The target is a DUF1801 domain-containing protein from Mycobacteriaceae, and the binder is a small helical protein of 89 residues. Every structure and binding effect described here is computed, not measured, and only experiments could confirm it.

Target sequence: MGDVDHYIESLPSGDERAELVRVHRLICTRVDDVGQATSYGMPCYTYRGRPVAAVIVRKKHIAWYPYSGRVLSELADRLDGHPSSPGCLRFTVDTPLSAELVSQLLAIRMRQIEDAQNDLGSPT

Starting binder sequence: MSLEELFNILEEFHEQYKDDFEEIFKNADDDFYDYEDVVIELIAFAADDNPELAKLLASLFYDDNEYDAETLARLIYYFFYYNAKRDER

A model of the two together, with the target as the first chain:
Amino acid sequence: MGDVDHYIESLPSGDERAELVRVHRLICTRVDDVGQATSYGMPCYTYRGRPVAAVIVRKKHIAWYPYSGRVLSELADRLDGHPSSPGCLRFTVDTPLSAELVSQLLAIRMRQIEDAQNDLGSPT
Amino acid sequence: MSLEELFNILEEFHEQYKDDFEEIFKNADDDFYDYEDVVIELIAFAADDNPELAKLLASLFYDDNEYDAETLARLIYYFFYYNAKRDER
């Protein structure tokens, strides 16, 4: 059982845990060889050993942390009206993230991770 | 851990991130996005690109407990405010 699995099980039974389970399944089906870790006190999902997202229940919202200031800006007007700041996208049980938005968030961040690793490899 | 270490790191990177950090601080809202949310976002924001900053912020916030989230967020904010004034010279 990974660090994200432990976090989700720690949540009270209810609508927020159910929403995290739903988002968890979306992430695990979209990120190849998805990993789980704890990064700076937060459970996170990893792609190629790098943090790709964290999804954390907060007092008044659920937070998606993309681990980059350039993921949410790339989607700017396609955030479905969800409140955001450069490093955090906010949603709730009543205004959940769509599967399409989750896919786009992950695709942008995975591309950043791939590009960074290709730049360190060899030019082609 | 010390505030001096924090300010030294922020000094090195503030031009790079100042607009993003300003936007993060603008989202603080006592009812829906409090200063704890701000500090956690700052840690996550820095984790991949500046792990030294993320580690220091996480240590000051989670391990040290000397500063609550509001105090830590305001100290970082004032650092950017005063550096903006100094850089105008």

The starting binder lays its second helix along the middle of the site. There Ile40 rests on the target's Met42 and Tyr65, Ala44 on Tyr65 and Tyr67, and Ala47 on Tyr40 and Tyr67. Phe45 covers Gly69 and Pro86. Charged residues flank this strip: the binder's Glu36 and Asp37 pair with the target's Arg58, and Asp48 pairs with Arg50 and Arg109. Glu41 hydrogen-bonds to Ser85 and to the backbone of Gly87 and Cys88. At one edge, helix 1 leans on the target's Pro86. At the other, helix 3 meets Tyr40. The loop between helices 1 and 2 reaches Lys59, Lys60 and His61.

Each variant below is compared with the working design, meaning the best design so far. Changes are written as old residue, position, new residue.

**Variant 1: D20N + I40L**

If the starting design takes D20N + I40L, is the binder predicted to hold the target more firmly? Asp20, on helix 1, lies against the target's Pro86. Ile40, in the middle of helix 2, rests on Met42 and Tyr65.

Result: Yes, more firmly, by the prediction. Both changes are carried forward. Asn20 keeps its place on Pro86, while Leu40 now rests on Arg58 and Tyr65. The backbone of helix 2 also gains hydrogen bonds to the target's backbone: Ala44 to Ser68, Phe45 to Gly69 and Asp48 to Tyr67. A likely reason is that leucine, equally oily but differently shaped, lets the helix settle closer to the strand. The share owed to D20N is unknown.

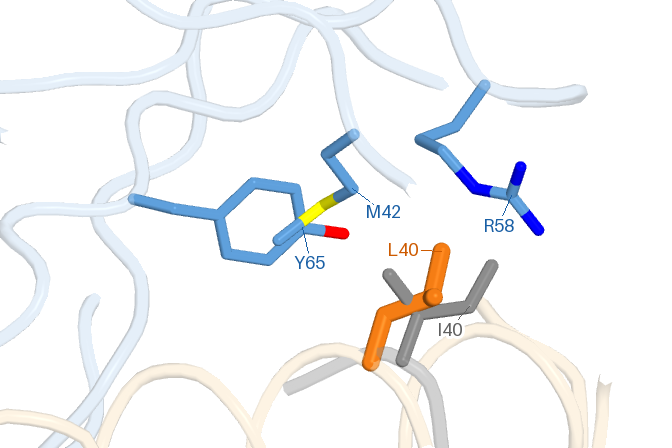
Close-up of I40L, with the old side chain gray, the new one orange and the target's Met42, Arg58 and Tyr65 blue. The close-ups each come from a single predicted structure, whose polar contacts are dashed; a bond that most other predictions lack is treated as absent in the text.

**Variant 2: I43L + F45K**

Is the I43L + F45K variant predicted to weaken or strengthen the binder's association with the target? Both residues are on helix 2. Ile43 packs against the target's Tyr40. Phe45 covers Gly69 and Pro86, and its backbone bonds to that of Gly69.

Result: It weakens it, by a large predicted margin, so the working design stands. The model finds no reliable placement for this binder, so there are no new contacts to read. F45K probably matters, since it puts a charged, flexible chain where an aromatic ring covered glycine and proline, but the two changes are not separated.

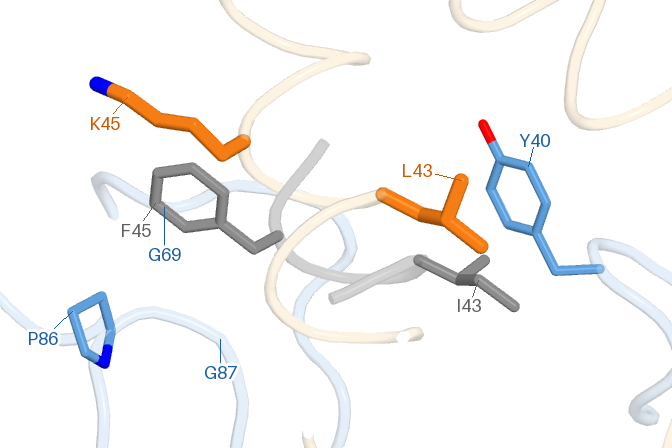
Close-up of F45K and I43L, with the target's Tyr40, Gly69, Pro86 and Gly87.

**Variant 3: A44G + D49N**

Would you expect A44G + D49N to help this binder engage the target? Ala44 packs on the target's Tyr65 and bonds backbone to backbone with Ser68. Asp49, further along helix 2, forms a salt bridge with Arg70.

Result: No, it should hinder engagement badly. The working design is unchanged. Again the predicted pose cannot be trusted, so the new contacts are unknown. Two plausible costs are a more flexible helix, since glycine loosens helices, and the loss of the negative charge facing Arg70. Nothing here tells them apart.

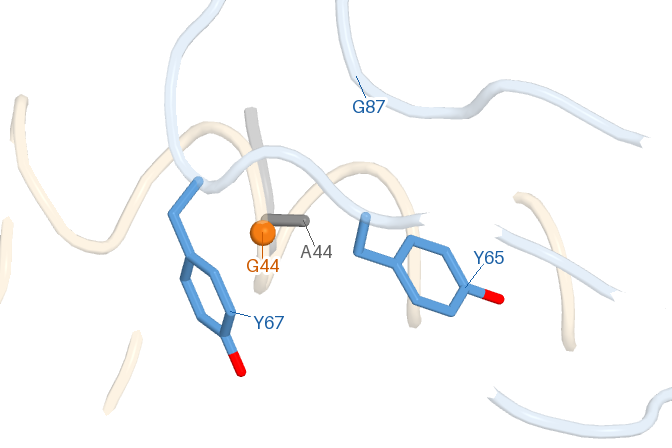
Close-up of A44G, with the target's Tyr65, Tyr67 and Gly87.

**Variant 4: A47M + D49E**

With A47M + D49E in place, would the binder be expected to hold on more firmly? Ala47 is a small residue on helix 2 touching the target's Tyr40 and Tyr67. Asp49 pairs with Arg70.

Result: No, far less firmly, according to the model, and neither change is kept. Met47 reaches Ser39 as well as Tyr40 and Tyr67, yet Glu49 only grazes Ser68 and Arg70, and its salt bridge is gone. The backbone bonds from Ala44 to Ser68 and from Phe45 to Gly69 also disappear, as does Phe45's packing on Pro86. Perhaps the bulkier methionine pushes the helix away from the strand.

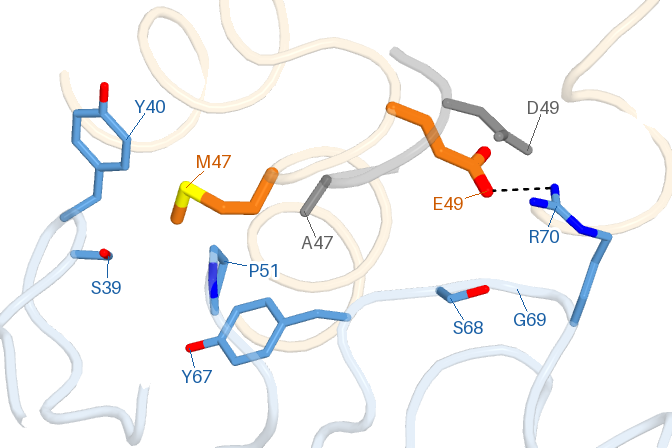
Close-up of A47M and D49E, with the target's Ser39, Tyr40, Pro51, Tyr67, Ser68, Gly69 and Arg70.

**Variant 5: I43Q + A54V**

Does I43Q + A54V weaken or strengthen the predicted association? Both positions face the target's Tyr40, Ile43 from helix 2 and Ala54 from helix 3.

Result: It weakens it greatly, by the prediction, and the working design stays put. Val54 still packs on Tyr40, but Gln43 hardly meets it, and Ala47 loses its contact there too. The backbone bonds to Ser68 and Gly69 are missing again. A polar glutamine is probably a poor replacement for an oily side chain against an aromatic ring, though A54V may share the blame.

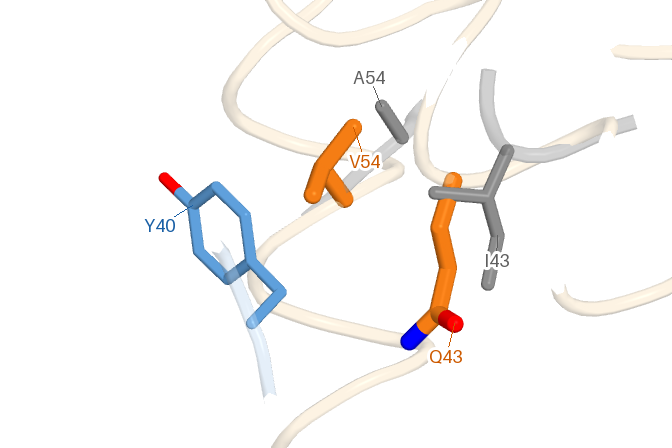
Close-up of A54V and I43Q, with the target's Tyr40.

**Variant 6: A44T + A47V**

Would A44T + A47V be expected to help the binder engage the target? Ala44 packs on the target's Tyr65 and bonds through its backbone to Ser68. Ala47 packs on Tyr40 and Tyr67.

Result: No, it should hinder engagement severely, and both alanines remain. Thr44 touches more of the target, namely Met42, Tyr65 and Tyr67, and Val47 keeps both its tyrosines. What goes is backbone bonding: Ala44's to Ser68, Phe45's to Gly69 and Asp48's to Tyr67. The added bulk of the two side chains may hold the helix off the strand, so extra touching does not pay.

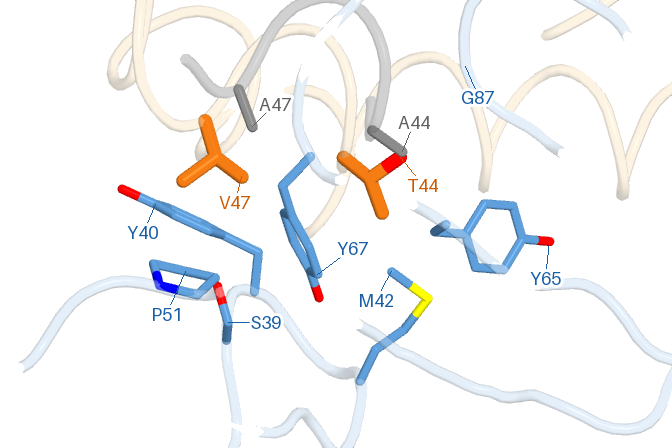
Close-up of A44T and A47V, with the target's Ser39, Tyr40, Met42, Pro51, Tyr65, Tyr67 and Gly87.

**Variant 7: L75V + D87H**

Given L75V + D87H, would the binder be predicted to grip more firmly? Both residues belong to helix 4, and neither has a steady contact with the target.

Result: No, about as firmly as before, by the prediction, so the working design is kept. Val75 and His87 do not touch the target either. Changes this far from the interface have little to act on.

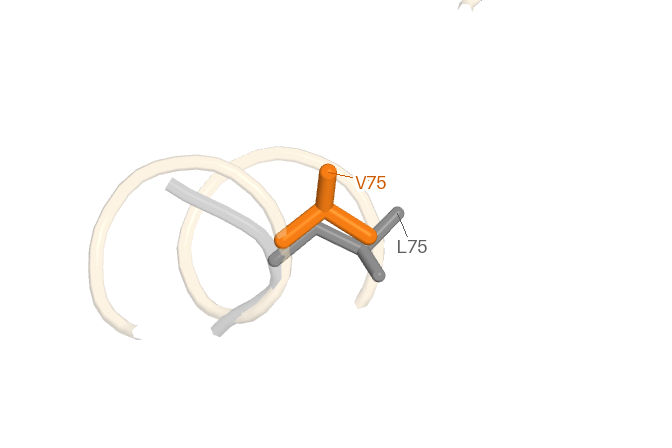
Close-up of L75V, where no target residue is close enough to be drawn.

**Variant 8: A44S + K55S**

Does the A44S + K55S variant weaken or strengthen the modelled association? Ala44 packs on the target's Tyr65, with its backbone bonded to Ser68. Lys55, on helix 3, only brushes Tyr40.

Result: It strengthens it, the model suggests, and both changes join D20N and I40L in the working design. Ser44 keeps the old contacts, and its side chain adds hydrogen bonds to the backbone of Tyr67 and Gly87. Ser55 now packs on Tyr40. One bond is lost, from Phe32's backbone to His61. The likely gain is a small hydroxyl that meets polar backbone without adding much bulk, although K55S may contribute.

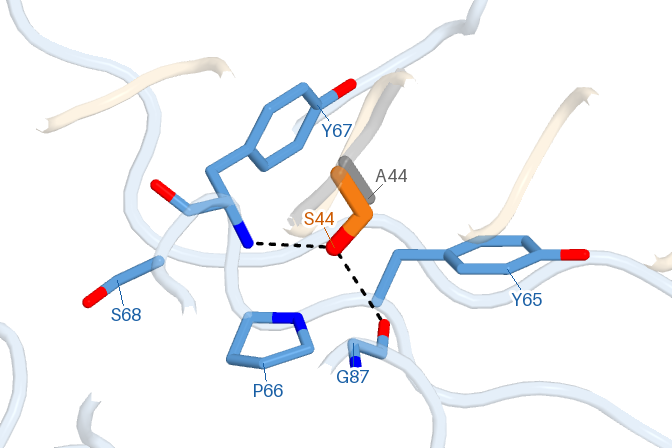
Close-up of A44S, with the target's Tyr65, Pro66, Tyr67, Ser68 and Gly87.

**Variant 9: Y33H + D34Y**

Would you expect Y33H + D34Y to help the binder engage the target? Both sit in the loop before helix 2. Tyr33 packs on the target's His61 and Arg90, while Asp34 lightly touches Arg58 and Lys59.

Result: No, it should hinder engagement, and the loop stays as it was. Tyr34 gains packing and a hydrogen bond at Lys60, but His33 has no steady contact. Phe32 lets go of Lys60, and Asn27 loses its bond to Ser85. The new tyrosine apparently does not repay the loss of the old one's broad aromatic surface.

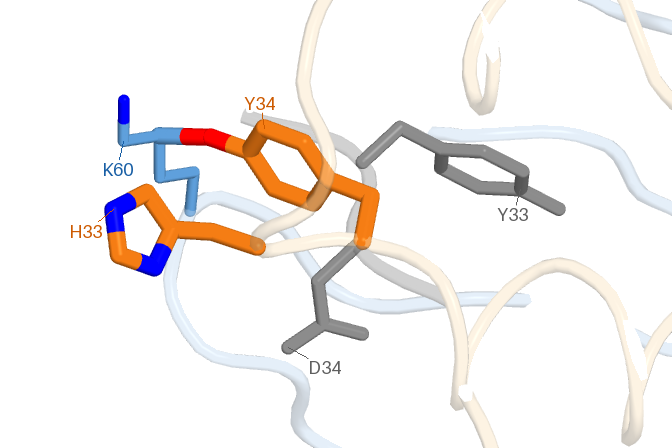
Close-up of Y33H and D34Y, the old binder laid onto the new pose, with the target's Lys60.

**Variant 10: Y17D + E41D**

Were the working design to take Y17D + E41D, would it be predicted to hold more firmly? Tyr17, on helix 1, has no steady target contact. Glu41, on helix 2, bonds to Ser85 and to the backbone of Gly87 and Cys88, and packs on all three.

Result: No, far less firmly, by the prediction, so both original residues stay. Asp41 keeps those hydrogen bonds but no longer packs on Ser85. Asn27's bond to Ser85 and Glu36's packing on Arg58 are lost. Aspartate has the same charge on a shorter chain, which may strain the fit, but the surviving contacts do not explain so large a drop.

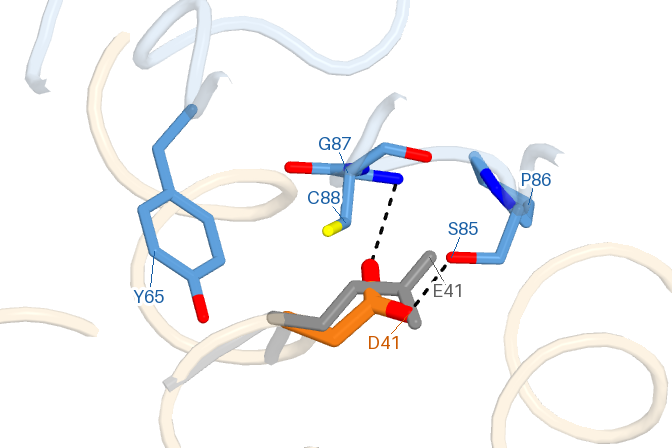
Close-up of E41D, with the target's Tyr65, Ser85, Pro86, Gly87 and Cys88.

**Variant 11: Y62L + T71V**

Does Y62L + T71V weaken or strengthen the expected association? Tyr62, on helix 3, packs on the target's Gly41. Thr71, on helix 4, has no steady contact.

Result: It weakens it, and the predicted loss is large. The working design is retained. Leu62 still packs on Gly41, and Val71 remains clear of the target. Asn27's bond to Ser85 and Glu41's to the backbone of Cys88 vanish, both away from the changed residues. The contacts offer no clear cause.

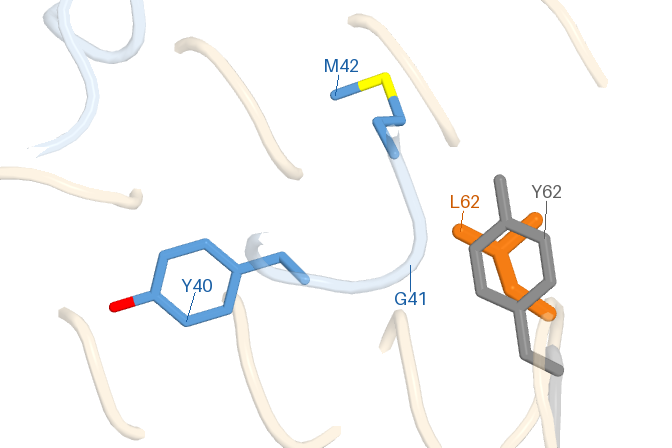
Close-up of Y62L, with the target's Tyr40, Gly41 and Met42.

**Variant 12: Y17D + D48N**

Would Y17D + D48N be expected to help engagement? Tyr17 is away from the target. Asp48, on helix 2, forms salt bridges with Arg70 and Arg109, packs on Ser68 and Arg109, and bonds through its backbone to Tyr67.

Result: No, it should hinder engagement, and Asp48 stays. Asn48 keeps the packing and the backbone bond, and it hydrogen-bonds to Arg109, but both salt bridges are gone. Losing a negative charge between two arginines is a probable cost, with Y17D's part unresolved.

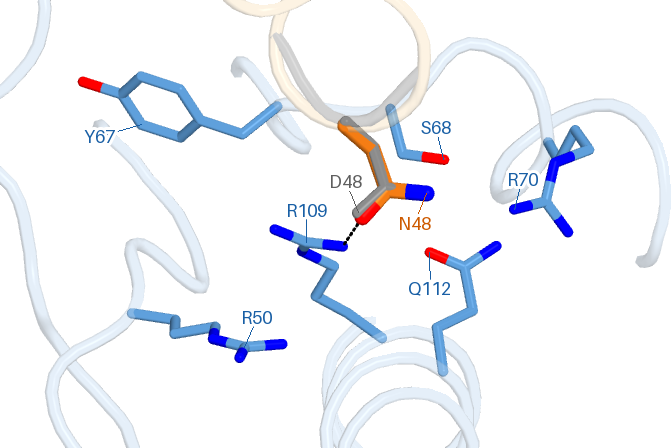
Close-up of D48N, with the target's Arg50, Tyr67, Ser68, Arg70, Arg109 and Gln112.

**Variant 13: E41D + Y62E**

Suppose the working design takes E41D + Y62E: is a firmer hold predicted? Glu41 bonds to Ser85 and to the backbone of Gly87 and Cys88. Tyr62 packs on Gly41.

Result: No, much less firmly, the model predicts, and neither change is adopted. Asp41 keeps its bond to Ser85 and its packing on Cys88 but loses the bonds to the backbone. Glu62 has no steady contact. The shorter acid probably reaches this loop less well, while Y62E removes an aromatic contact, so either could be responsible.

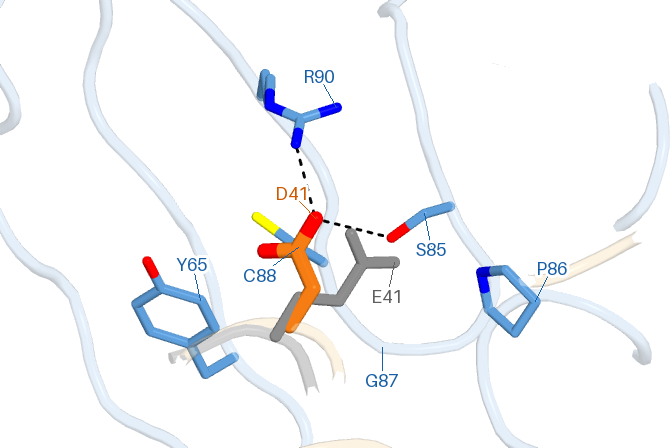
Close-up of E41D, with the target's Tyr65, Ser85, Pro86, Gly87, Cys88 and Arg90.

**Variant 14: L40T + A54E**

Does L40T + A54E weaken or strengthen the predicted association? Leu40 packs on the target's Met42, Arg58 and Tyr65. Ala54 packs on Tyr40.

Result: It weakens it severely, by the prediction, so Leu40 and Ala54 remain. No dependable pose emerges, and the new contacts stay unknown. Threonine is smaller and more polar than the leucine it replaces, and glutamate brings charge and bulk to a small, oily contact. Either could do harm.

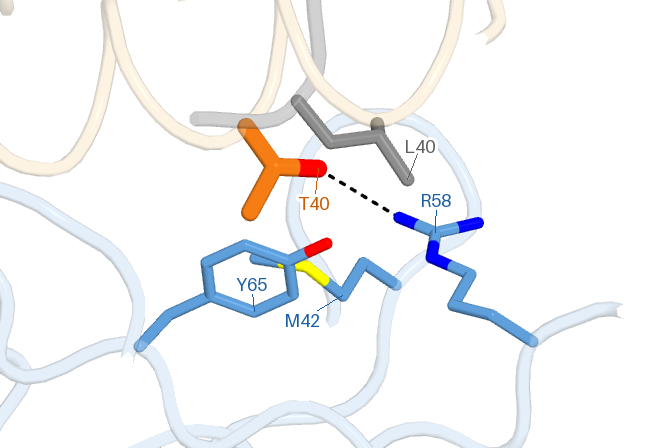
Close-up of L40T, with the target's Met42, Arg58 and Tyr65.

**Variant 15: D48E + A58S**

Would you expect D48E + A58S to help the binder engage the target? Asp48 pairs with Arg70 and Arg109. Ala58, on helix 3, packs on Tyr40.

Result: No, engagement should suffer, and the working design carries on. Glu48 pairs with Arg50 and Arg109 instead, giving up Arg70. Ser58 still packs on Tyr40 and adds a hydrogen bond to its backbone. Elsewhere, Asn27 loses Ser85, Glu36 loses its packing on Arg58, and Glu41 loses its bond to Cys88. The longer acid keeps the charge but may sit less comfortably among the arginines.

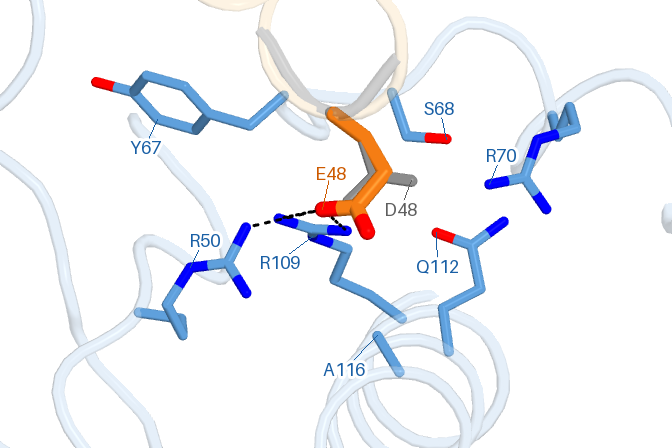
Close-up of D48E, with the target's Arg50, Tyr67, Ser68, Arg70, Arg109, Gln112 and Ala116.

**Variant 16: D30S + F45V**

With D30S + F45V, would the binder be predicted to hold more firmly? Asp30 is a loop residue without steady contact. Phe45 packs on the target's Gly69 and Pro86, and its backbone bonds to Gly69.

Result: No, less firmly, by the prediction, and Phe45 is kept. Val45 still packs on Gly69 and Pro86, but the backbone bond is lost. Valine is oily yet smaller and not aromatic, so it probably covers this patch less fully.

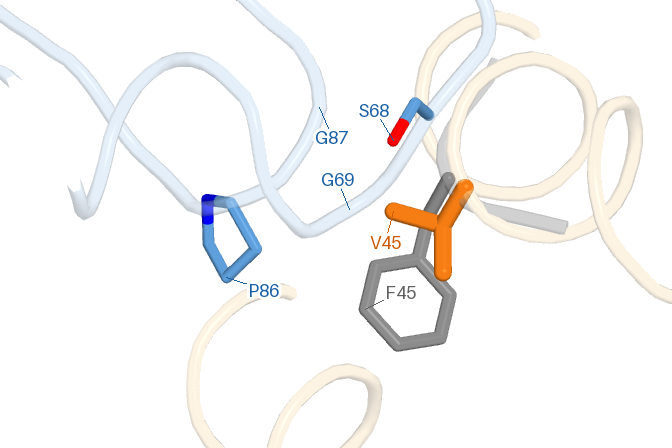
Close-up of F45V, with the target's Ser68, Gly69, Pro86 and Gly87.

**Variant 17: F32W + E41K**

Does F32W + E41K weaken or strengthen the modelled association? Phe32, in the loop, packs on the target's Lys60. Glu41 makes its bonds to Ser85, Gly87 and Cys88.

Result: It weakens it by a wide predicted margin, leaving the working design intact. The model cannot place this binder with confidence. E41K is a reasonable suspect, as it swaps a negative charge for a positive one near the target's Arg90, but F32W is not cleared.

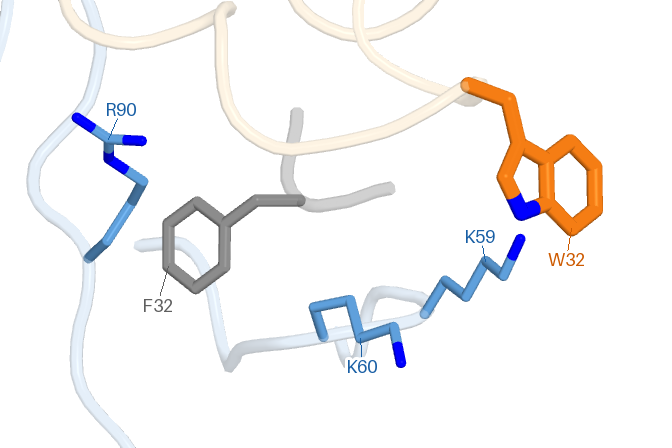
Close-up of F32W, the variant laid onto the earlier design's pose, with the target's Lys59, Lys60 and Arg90.

**Variant 18: E41R + I43A**

Would E41R + I43A be expected to help? Glu41 holds the Ser85 to Cys88 loop, and Ile43 packs on Tyr40.

Result: No, it should hinder engagement strongly, and both changes are dropped. Arg41 packs only on Gly87 and lies close to Arg90, a like charge. Ala43 scarcely reaches Tyr40. Asp37 gains a salt bridge with Arg90 and a bond to Tyr65, but Ile24, Asn27 and Phe32 lose their contacts with Pro86, Ser85 and Lys60. Repulsion between the arginines is a likely factor, alongside the smaller residue at 43.

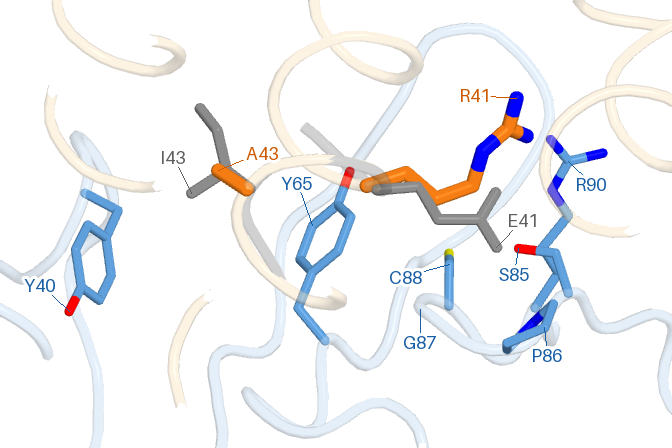
Close-up of E41R and I43A, with the target's Tyr40, Tyr65, Ser85, Pro86, Gly87, Cys88 and Arg90.

**Variant 19: D49S + Y62R**

If D49S + Y62R is made, is a firmer grip predicted? Asp49 pairs with the target's Arg70, and Tyr62 packs on Gly41.

Result: No, less firmly, by the prediction. Neither Ser49 nor Arg62 has a steady contact, and Asp48 no longer packs on Arg109. Removing the negative charge opposite Arg70 is a plausible cost, as is losing the tyrosine.

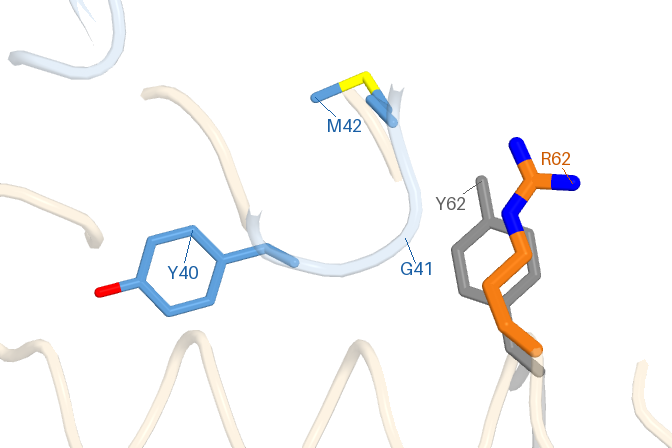
Close-up of Y62R, with the target's Tyr40, Gly41 and Met42.

**What this target wants**

The best design overall is the working design from variant 8. It carries D20N, I40L, A44S and K55S, and is predicted to bind better than the start.

Final binder sequence: MSLEELFNILEEFHEQYKDNFEEIFKNADDDFYDYEDVVLELISFAADDNPELASLLASLFYDDNEYDAETLARLIYYFFYYNAKRDER

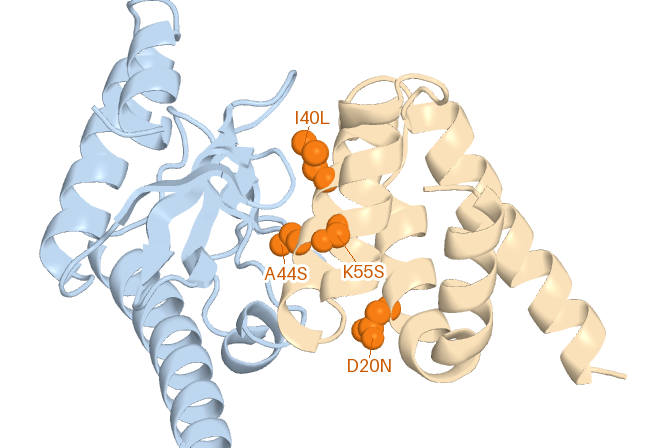
The whole final complex, with the target pale blue, the binder pale orange and the side chains that differ from the start as orange spheres.

The predictions favor a binder whose second helix lies close along the target's strand and neighboring loops. Position 44 wants something small that can hydrogen-bond: serine does well, while glycine and threonine appear in much weaker variants. Position 47 seems to want alanine, since both larger residues tried there come with large losses.

Around this core, the predictions favor oily side chains: leucine at 40, isoleucine at 43 against Tyr40, and phenylalanine at 45 over Gly69 and Pro86. Lysine or valine at 45 does worse.

Charge should complement the target's arginines. Aspartate at 48 and 49 suits Arg70 and Arg109, and even glutamate appears in weaker variants at both positions. Glutamate at 41 looks especially valuable: aspartate, lysine and arginine there all accompany large losses. Positive charge at 41 is best avoided.

At the edges, keeping Tyr33 and Tyr62 looks prudent, while helix 4 residues that do not touch the target, such as 75 and 87, seem freer to vary. Most of these changes were made in pairs, so the lessons for single positions remain tentative.